# Mutating a minibinder against a SHOCT domain-containing protein

The target is a SHOCT domain-containing protein from Bacillota.

Target sequence: MFYEIEGIGTIPPMSFEDDQLVTERKTYPYDQIKDLYITNSAAFSPYAILKVKYDGGVDSVPFNRHRLKVVKHAIKEWRLLQTNKEKKQPTDLDPYQQIKELKELLDMDAITQEEYDKKKKELLDL

Starting binder sequence: NPPDGGPLSPEDREIIRQLYKAAARRFVKARGLDYDLNNITDATLRSLFSSEHGKAFWAFAFSQ

A model of the two together, with the target as the first chain:
């Protein structure tokens, strides 16, 4: 994932990168984060706080409430990454499974026969 | 009114208070109000919230 939460006024920027949360004070690799959650998100507050729980404790990262939906989405993506670490990921499929997926794309006319044949040869190292 | 009715830690309450003070400084400067820009305190926030400018300041804080 890649989500930039721009700073505003005295609120510093933060970013959710592929494998880490980067804040002004610290960078948190996702595999070191125990929990991410939002507090002070009620509609009557212009400010929200991202809580970052890790082995060193719980840190508070303030952000503008207008970015609440983006931060909520980033937390959901982080939780999915943690859940998927416990399962075999399709991104590193064996060549046979990848050829099955290529065949499905061919059958749907999403790729050409030439494209299928070329990629199949690459996956089989032929 | 500053939000303090939830289960915020003292540290988180202080973070929120400092954010309100920063917003107050920007608001006072933008509106030319008779406050000391170099001395924005808890008393400044109380005065601003209770003044005729309180609703406008609240709206300004949300518009950041």
């Amino acid at each position: 994932m890649f989500y930039e939460i721009e700073g505003i006024g005295t609120i510093p920027p933060m970013s959710f990168e592929d494998d880490q949360l980067v804040t002004e004070r610290k960078t948190y690799p996702y595999d070191q984060i125990k929990d991410l959650y939002i507090t002070n998100s009620a509609a009557f507050s212009p400010y929200a706080i991202l809580k970052v729980k890790y082995d060193g404790g719980v840190d508070s990262v303030p952000f503008n409430r207008h970015r609440l939906k983006v931060v909520k989405h980033a937390i959901k993506e982080w939780r999915l990454l943690q859940t998927n670490k416990e399962k075999k990921q399709p991104t590193d499929l064996d060549p046979y499974q990848q050829i099955k997926e290529l065949k499905e794309l061919l059958d749907m006319d999403a790729i050409t026969q030439e494209e299928y044949d070329k990629k199949k040869k690459e996956l089989l190292d032929l | 009114n500053p939000p303090d009715g939830g289960p915020l830690s003292p540290e988180d309450r202080e973070i929120i208070r400092q954010l309100y003070k920063a917003a107050a400084r920007r608001f006072v400067k933008a509106r030319g109000l008779d406050y000391d820009l170099n001395n924005i305190t808890d008393a400044t926030l109380r005065s601003l919230f209770s003044s005729e400018h309180g609703k406008a300041f609240w709206a300004f804080a949300f518009s950041q």

All structures and changes in binding described here come from computation, and none has been measured.

## Round 1: P3E and A61L

Together, P3E and A61L are predicted to improve binding, and the variant becomes the current lead. In the binder's opening loop, Pro3 has no lasting contact, whereas Glu3 forms a salt bridge with target Lys72. Leu61, in the third helix, grazes target Pro46 and Tyr47 as alanine does, and also brushes Ile8. Elsewhere, binder Asp4 and Gln64 gain hydrogen bonds to target Ser41 and Tyr47, while binder Ile16 and Ala22 lose their packing against target Tyr47 and Thr10. This round cannot credit either mutation alone.

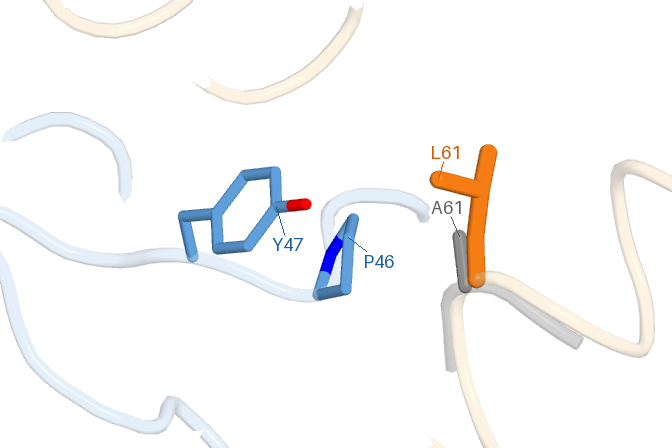
A61L beside target Pro46 and Tyr47, with the old side chain gray, the new one orange and target residues blue. Only one of the repeated predictions is pictured each time, with dashes for its possible hydrogen bonds; the text follows the consensus of the predictions, so the two can differ.

## Round 2: S63Q

S63Q leaves predicted affinity about the same, so the current lead stays. Neither serine nor glutamine holds a contact from this spot in the third helix, which probably explains why the exchange matters little.

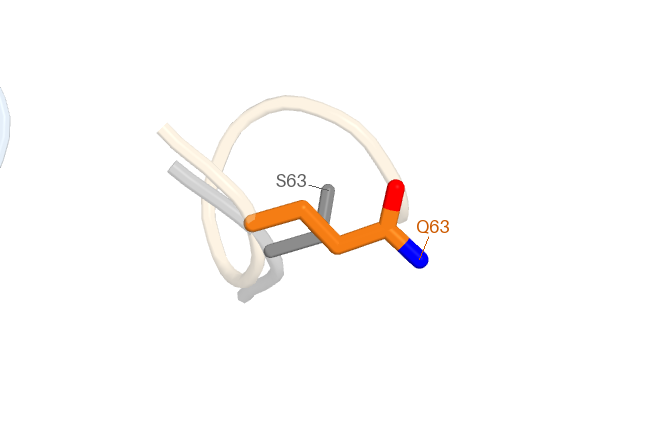
S63Q, with no target residue near enough to draw.

## Round 3: Y20R

With Y20R, the binder is far less likely to bind, by the model. Tyr20, in its first helix, lies against target Pro46 and Tyr47, rings that suit an aromatic partner. The arginine variant cannot be placed reliably, plausibly because a flexible, charged chain is a poor substitute on that surface.

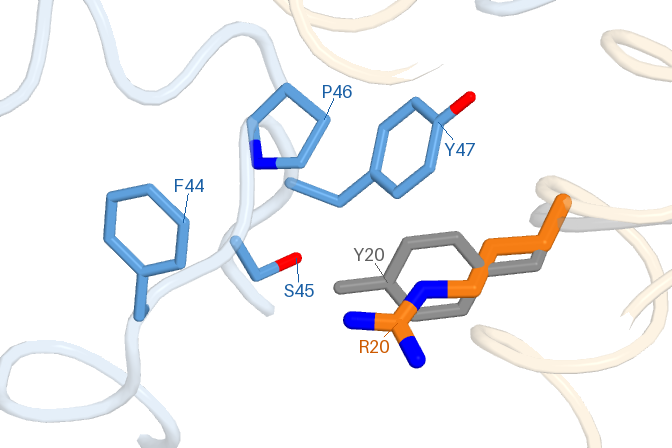
Y20R near target Phe44, Ser45, Pro46 and Tyr47.

## Round 4: F62Y

The modelled interaction is essentially unchanged by F62Y, which is not kept. Phe62, in the binder's third helix, rests against target Phe44, Ser45 and Pro46. Tyrosine retains the latter two and hydrogen-bonds to the Ser45 backbone, while its own backbone bonds to target His66. The added polar contacts may offset the lost Phe44 packing.

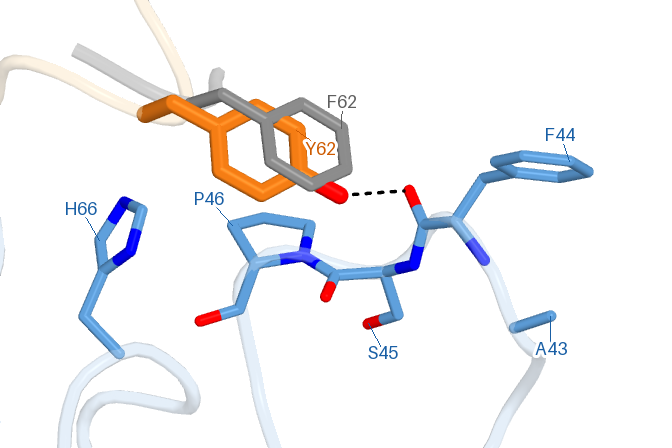
F62Y with target Ala43, Phe44, Ser45, Pro46 and His66.

## Round 5: E3Q

E3Q makes little difference to predicted affinity, and Glu3 stays. Neutral glutamine gives up the salt bridge to target Lys72 and only brushes Ile38, while binder Asp4 loses its hydrogen bond to target Ser41. Both contacts appeared in round 1, so that gain seems not to depend on them.

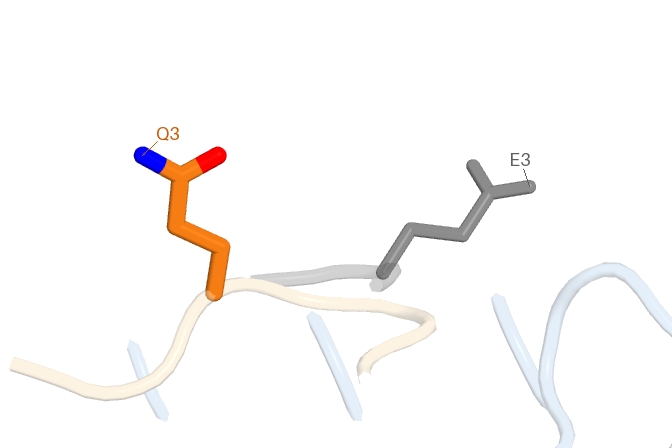
E3Q, with the old binder overlaid on the new pose and no target residue within drawing range.

## Round 6: I16V

Predicted affinity is lower with I16V, and the mutation is dropped. Ile16, in the binder's first helix, fits against target Asn40 and Ile49. Valine, one carbon shorter, only skims target Tyr47 and Ile49, suggesting that this hydrophobic contact needs isoleucine's reach.

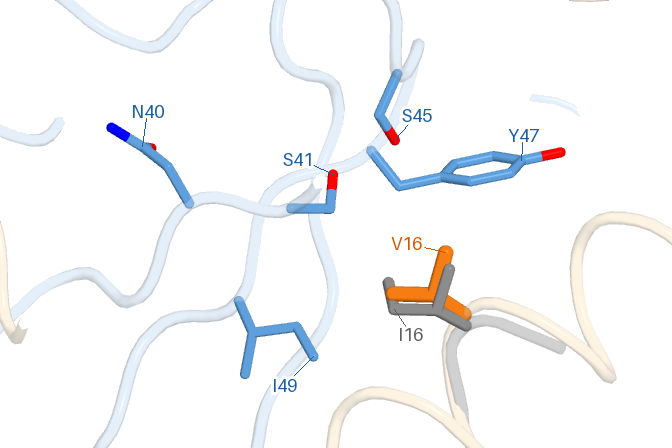
I16V among target Asn40, Ser41, Ser45, Tyr47 and Ile49.

## Round 7: G5E

G5E strengthens the modelled interaction and joins the current lead. Gly5, in the binder's short strand, makes a backbone hydrogen bond with the backbone of target Ile38, yet Glu5 keeps no persistent contact. The contacts do not explain the gain.

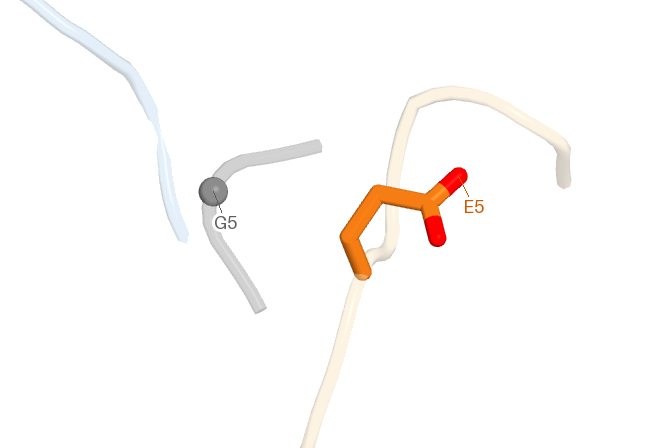
G5E, with the old binder superimposed on the new pose and no target residue close enough to show.

## Round 8: L19A

By the model, the L19A variant is about as likely to bind as the current lead, which is retained. Leu19, in the first helix, nestles against target Ile11, Tyr47 and Pro62. Alanine keeps only Tyr47, including a hydrogen bond from the binder's backbone, and binder Glu3 loses its bridge to target Lys72. Leucine's extra packing apparently contributes little.

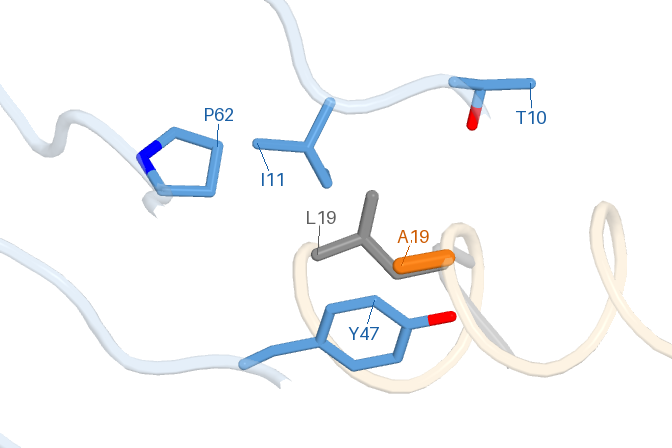
L19A near target Thr10, Ile11, Tyr47 and Pro62.

## Round 9: L19F

L19F is predicted to impair binding severely and is discarded. Where leucine fits among target Ile11, Tyr47 and Pro62, phenylalanine leaves the model without a dependable complex. Since alanine is tolerated, the likely problem is too little room for a rigid ring.

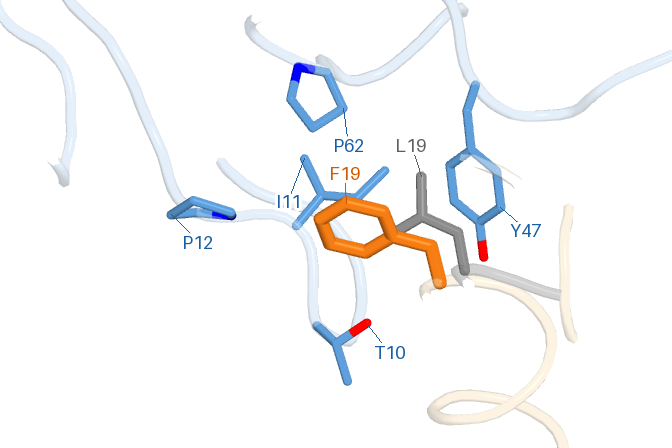
L19F with target Thr10, Ile11, Pro12, Tyr47 and Pro62.

## Round 10: D12F

Predicted affinity is much lower after D12F, so Asp12 remains. From the binder's first helix, this aspartate lies against target Ile49 and Lys51, forms a salt bridge with that lysine and hydrogen-bonds to Ser60. The variant's placement is uncertain. Phenylalanine can supply neither polar interaction, and its bulk may also interfere.

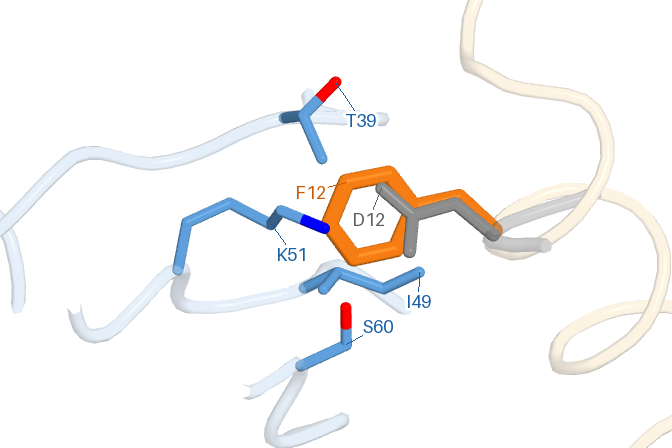
D12F overlaid on the earlier design's pose, with target Thr39, Ile49, Lys51 and Ser60.

## Round 11: L61V

The modelled interaction gets weaker with L61V, and leucine is kept. Both side chains contact target Pro46, and the bridge from binder Glu3 to target Lys72 disappears, but rounds 5 and 8 tolerate that loss. The contacts therefore give no clear reason. Valine's branching next to the backbone may suit the binder's helix less well.

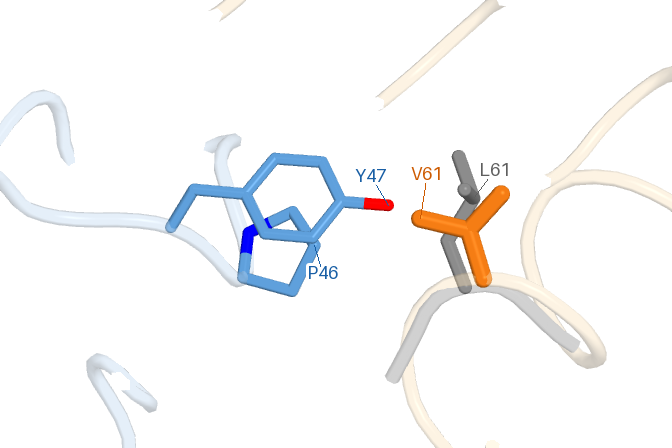
L61V beside target Pro46 and Tyr47.

## Round 12: G6A

G6A raises predicted affinity and is carried into the current lead. Gly6, in the binder's strand, has no stable contact, whereas Ala6 makes backbone-to-backbone hydrogen bonds with target Ile38 and Asn40. The pose shifts, and binder Asp4 now pairs with the backbone of target Ile38, rests against Ile75 and forms a salt bridge with Arg79. In exchange, binder Glu3, Ile15 and Ile16 lose their contacts with target Lys72, Pro62 and Asn40, respectively.

Glycine has the same backbone bonding groups, so alanine's advantage may be its lower flexibility, which could steady the segment along the target's strand.

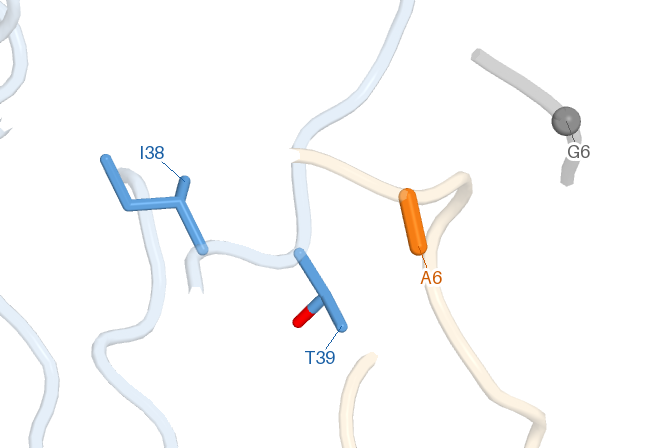
G6A by target Ile38 and Thr39, with the old binder overlaid on the new pose.

## Round 13: Y20E

Y20E makes binding far less likely, by the model, and is set aside. In the current lead, Tyr20 hydrogen-bonds to target Ser45 and covers Pro46 and Tyr47. Glutamate keeps only Tyr47, and new packing between binder Trp58 and target Phe44 does not compensate. With both charges faring badly here, the missing ring is the probable common cause.

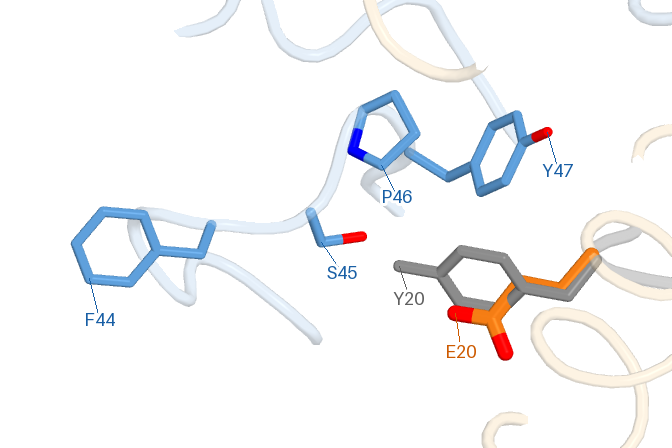
Y20E near target Phe44, Ser45, Pro46 and Tyr47.

## Round 14: I15L

I15L greatly weakens the modelled interaction, so isoleucine stays. This first-helix position trades contact with target Ile49 for Pro62. Binder Ile16 and Leu61 gain packing against target Asn40 and Pro46, but binder Asp4 loses its hold on target Ile38, Ile75 and Arg79. The two side chains are the same size, so moving the branch point may be enough to reseat the binder.

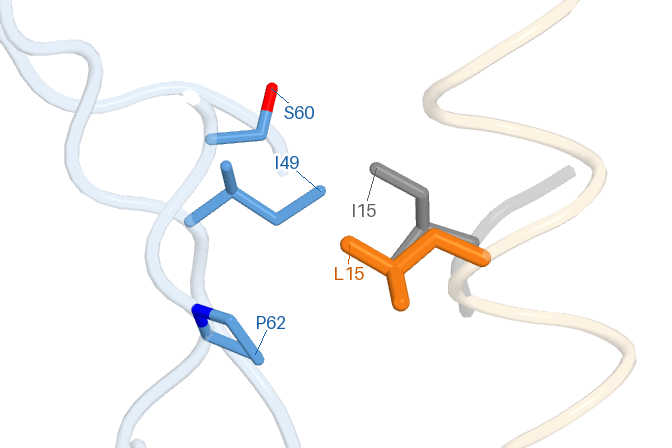
I15L with target Ile49, Ser60 and Pro62.

## Round 15: A6V

A6V is predicted to impair binding and is not adopted. Valine preserves the backbone bond to target Asn40 but loses the one to Ile38, and binder Asp4 again lets go of target Ile38, Ile75 and Arg79. Although valine generally favors strands, it may be too bulky for this pairing.

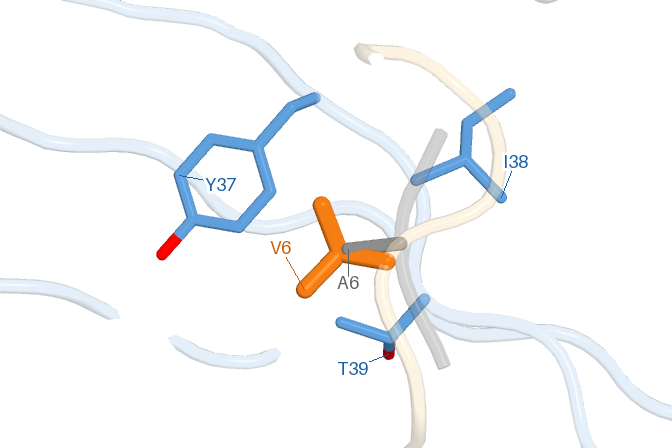
A6V alongside target Tyr37, Ile38 and Thr39.

## Round 16: P7Q

Predicted affinity falls sharply with P7Q, leaving the current lead in place. Pro7, in the binder's strand, only grazes target Thr39 and Asn40, and glutamine makes no lasting contact. Binder Asp4 also loses target Ile38, Ile75 and Arg79. Proline's value may lie in constraining the backbone so that its neighbors line up.

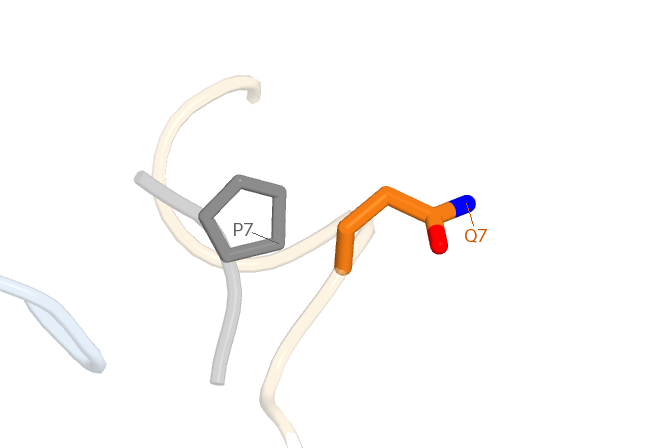
P7Q, with the old binder laid over the new pose and no target residue near enough to appear.

## Round 17: D12Y and A22Y

Combining D12Y and A22Y is predicted to impair binding greatly, and neither is kept. Both sit in the binder's first helix. Asp12 hydrogen-bonds to target Thr39 and Ser60, contacts Ile49 and pairs with Lys51, while Ala22 just brushes target Thr10. No trustworthy pose emerges for the variant. Losing aspartate could suffice, given round 10, but the effect of A22Y cannot be separated.

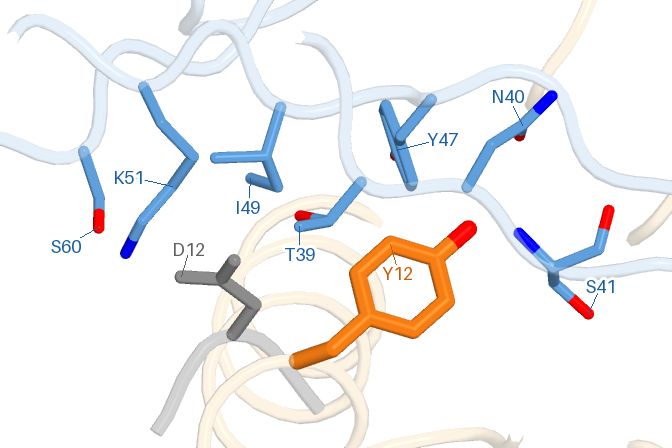
D12Y overlaid on the earlier design's pose, with target Thr39, Asn40, Ser41, Tyr47, Ile49, Lys51 and Ser60.

## Round 18: Y20S and A23V

The variant carrying Y20S and A23V is much less likely to bind, by the model, and is dropped. Serine removes the ring that meets target Ser45, Pro46 and Tyr47, while valine enlarges binder Ala23, which lightly touches target Tyr47 one helical turn away. The model cannot settle on a complex. This fits the other Tyr20 replacements, although A23V may contribute.

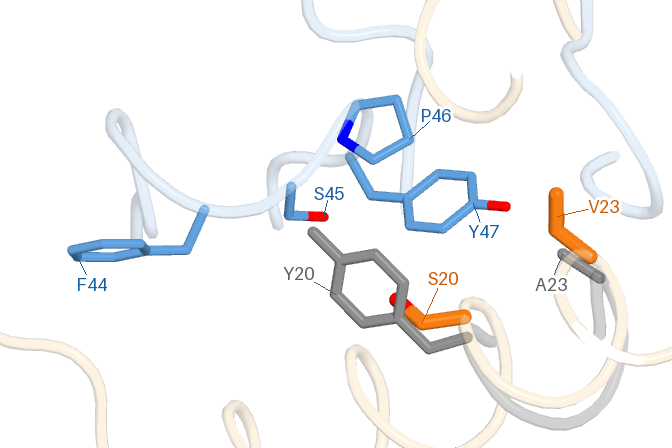
Y20S and A23V near target Phe44, Ser45, Pro46 and Tyr47.

## Round 19: S9N

S9N lowers predicted affinity, so serine is retained. Ser9, in the loop before the binder's first helix, skims target Thr39 and Lys51, and asparagine skims only Lys51. Binder Glu5 gains a hydrogen bond to target Ser41 and packing against Lys72, and binder Ala6 meets target Tyr37. However, both lose their hydrogen bonds to target Asn40, and binder Asp4 leaves target Ile75. Disturbed strand pairing may account for the decline.

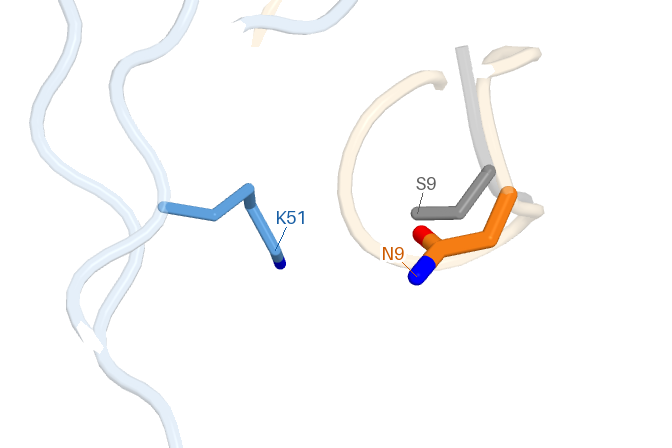
S9N beside target Lys51.

## The final design

The best design is the lead from round 12, carrying P3E, G5E, G6A and A61L. Its predicted affinity is far higher than that of the starting binder, and its interface is modelled with confidence.

Final binder sequence: NPEDEAPLSPEDREIIRQLYKAAARRFVKARGLDYDLNNITDATLRSLFSSEHGKAFWAFLFSQ

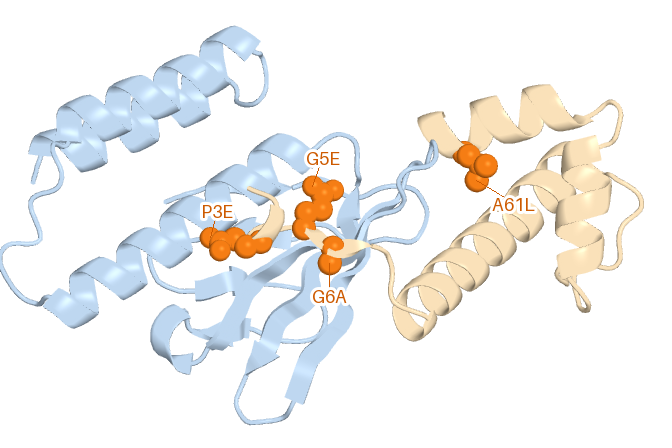
The final complex, with the target pale blue, the binder pale orange and side chains that differ from the start shown as orange spheres.

## What this target wants from a binder

The predictions favor a short binder strand paired with the backbone of target Ile38 and Asn40. Alanine at binder position 6 does better than glycine or valine, and Pro7 and Ser9 are worth keeping despite their light contacts. In the final pose, binder Asp4 and Glu5 meet the positive charges of target Arg79 and Lys72, while binder Leu8 lies against target Thr39, Asn40 and Ser41.

In the binder's first helix, the model favors aspartate at 12, facing target Thr39, Lys51 and Ser60, isoleucines at 15 and 16 against target Ile49, and tyrosine at 20 over target Pro46 and Tyr47. Position 19 accepts leucine or alanine. In the third helix, leucine is preferred to valine at 61, and either phenylalanine or tyrosine at 62 can meet target Ser45 and Pro46. Binder positions 3 and 63 tolerate glutamine.

The predictions argue against aromatic rings at binder positions 12 and 19, charged replacements for Tyr20, and even the conservative changes I15L and I16V, where the exact shape of the side chain appears to matter.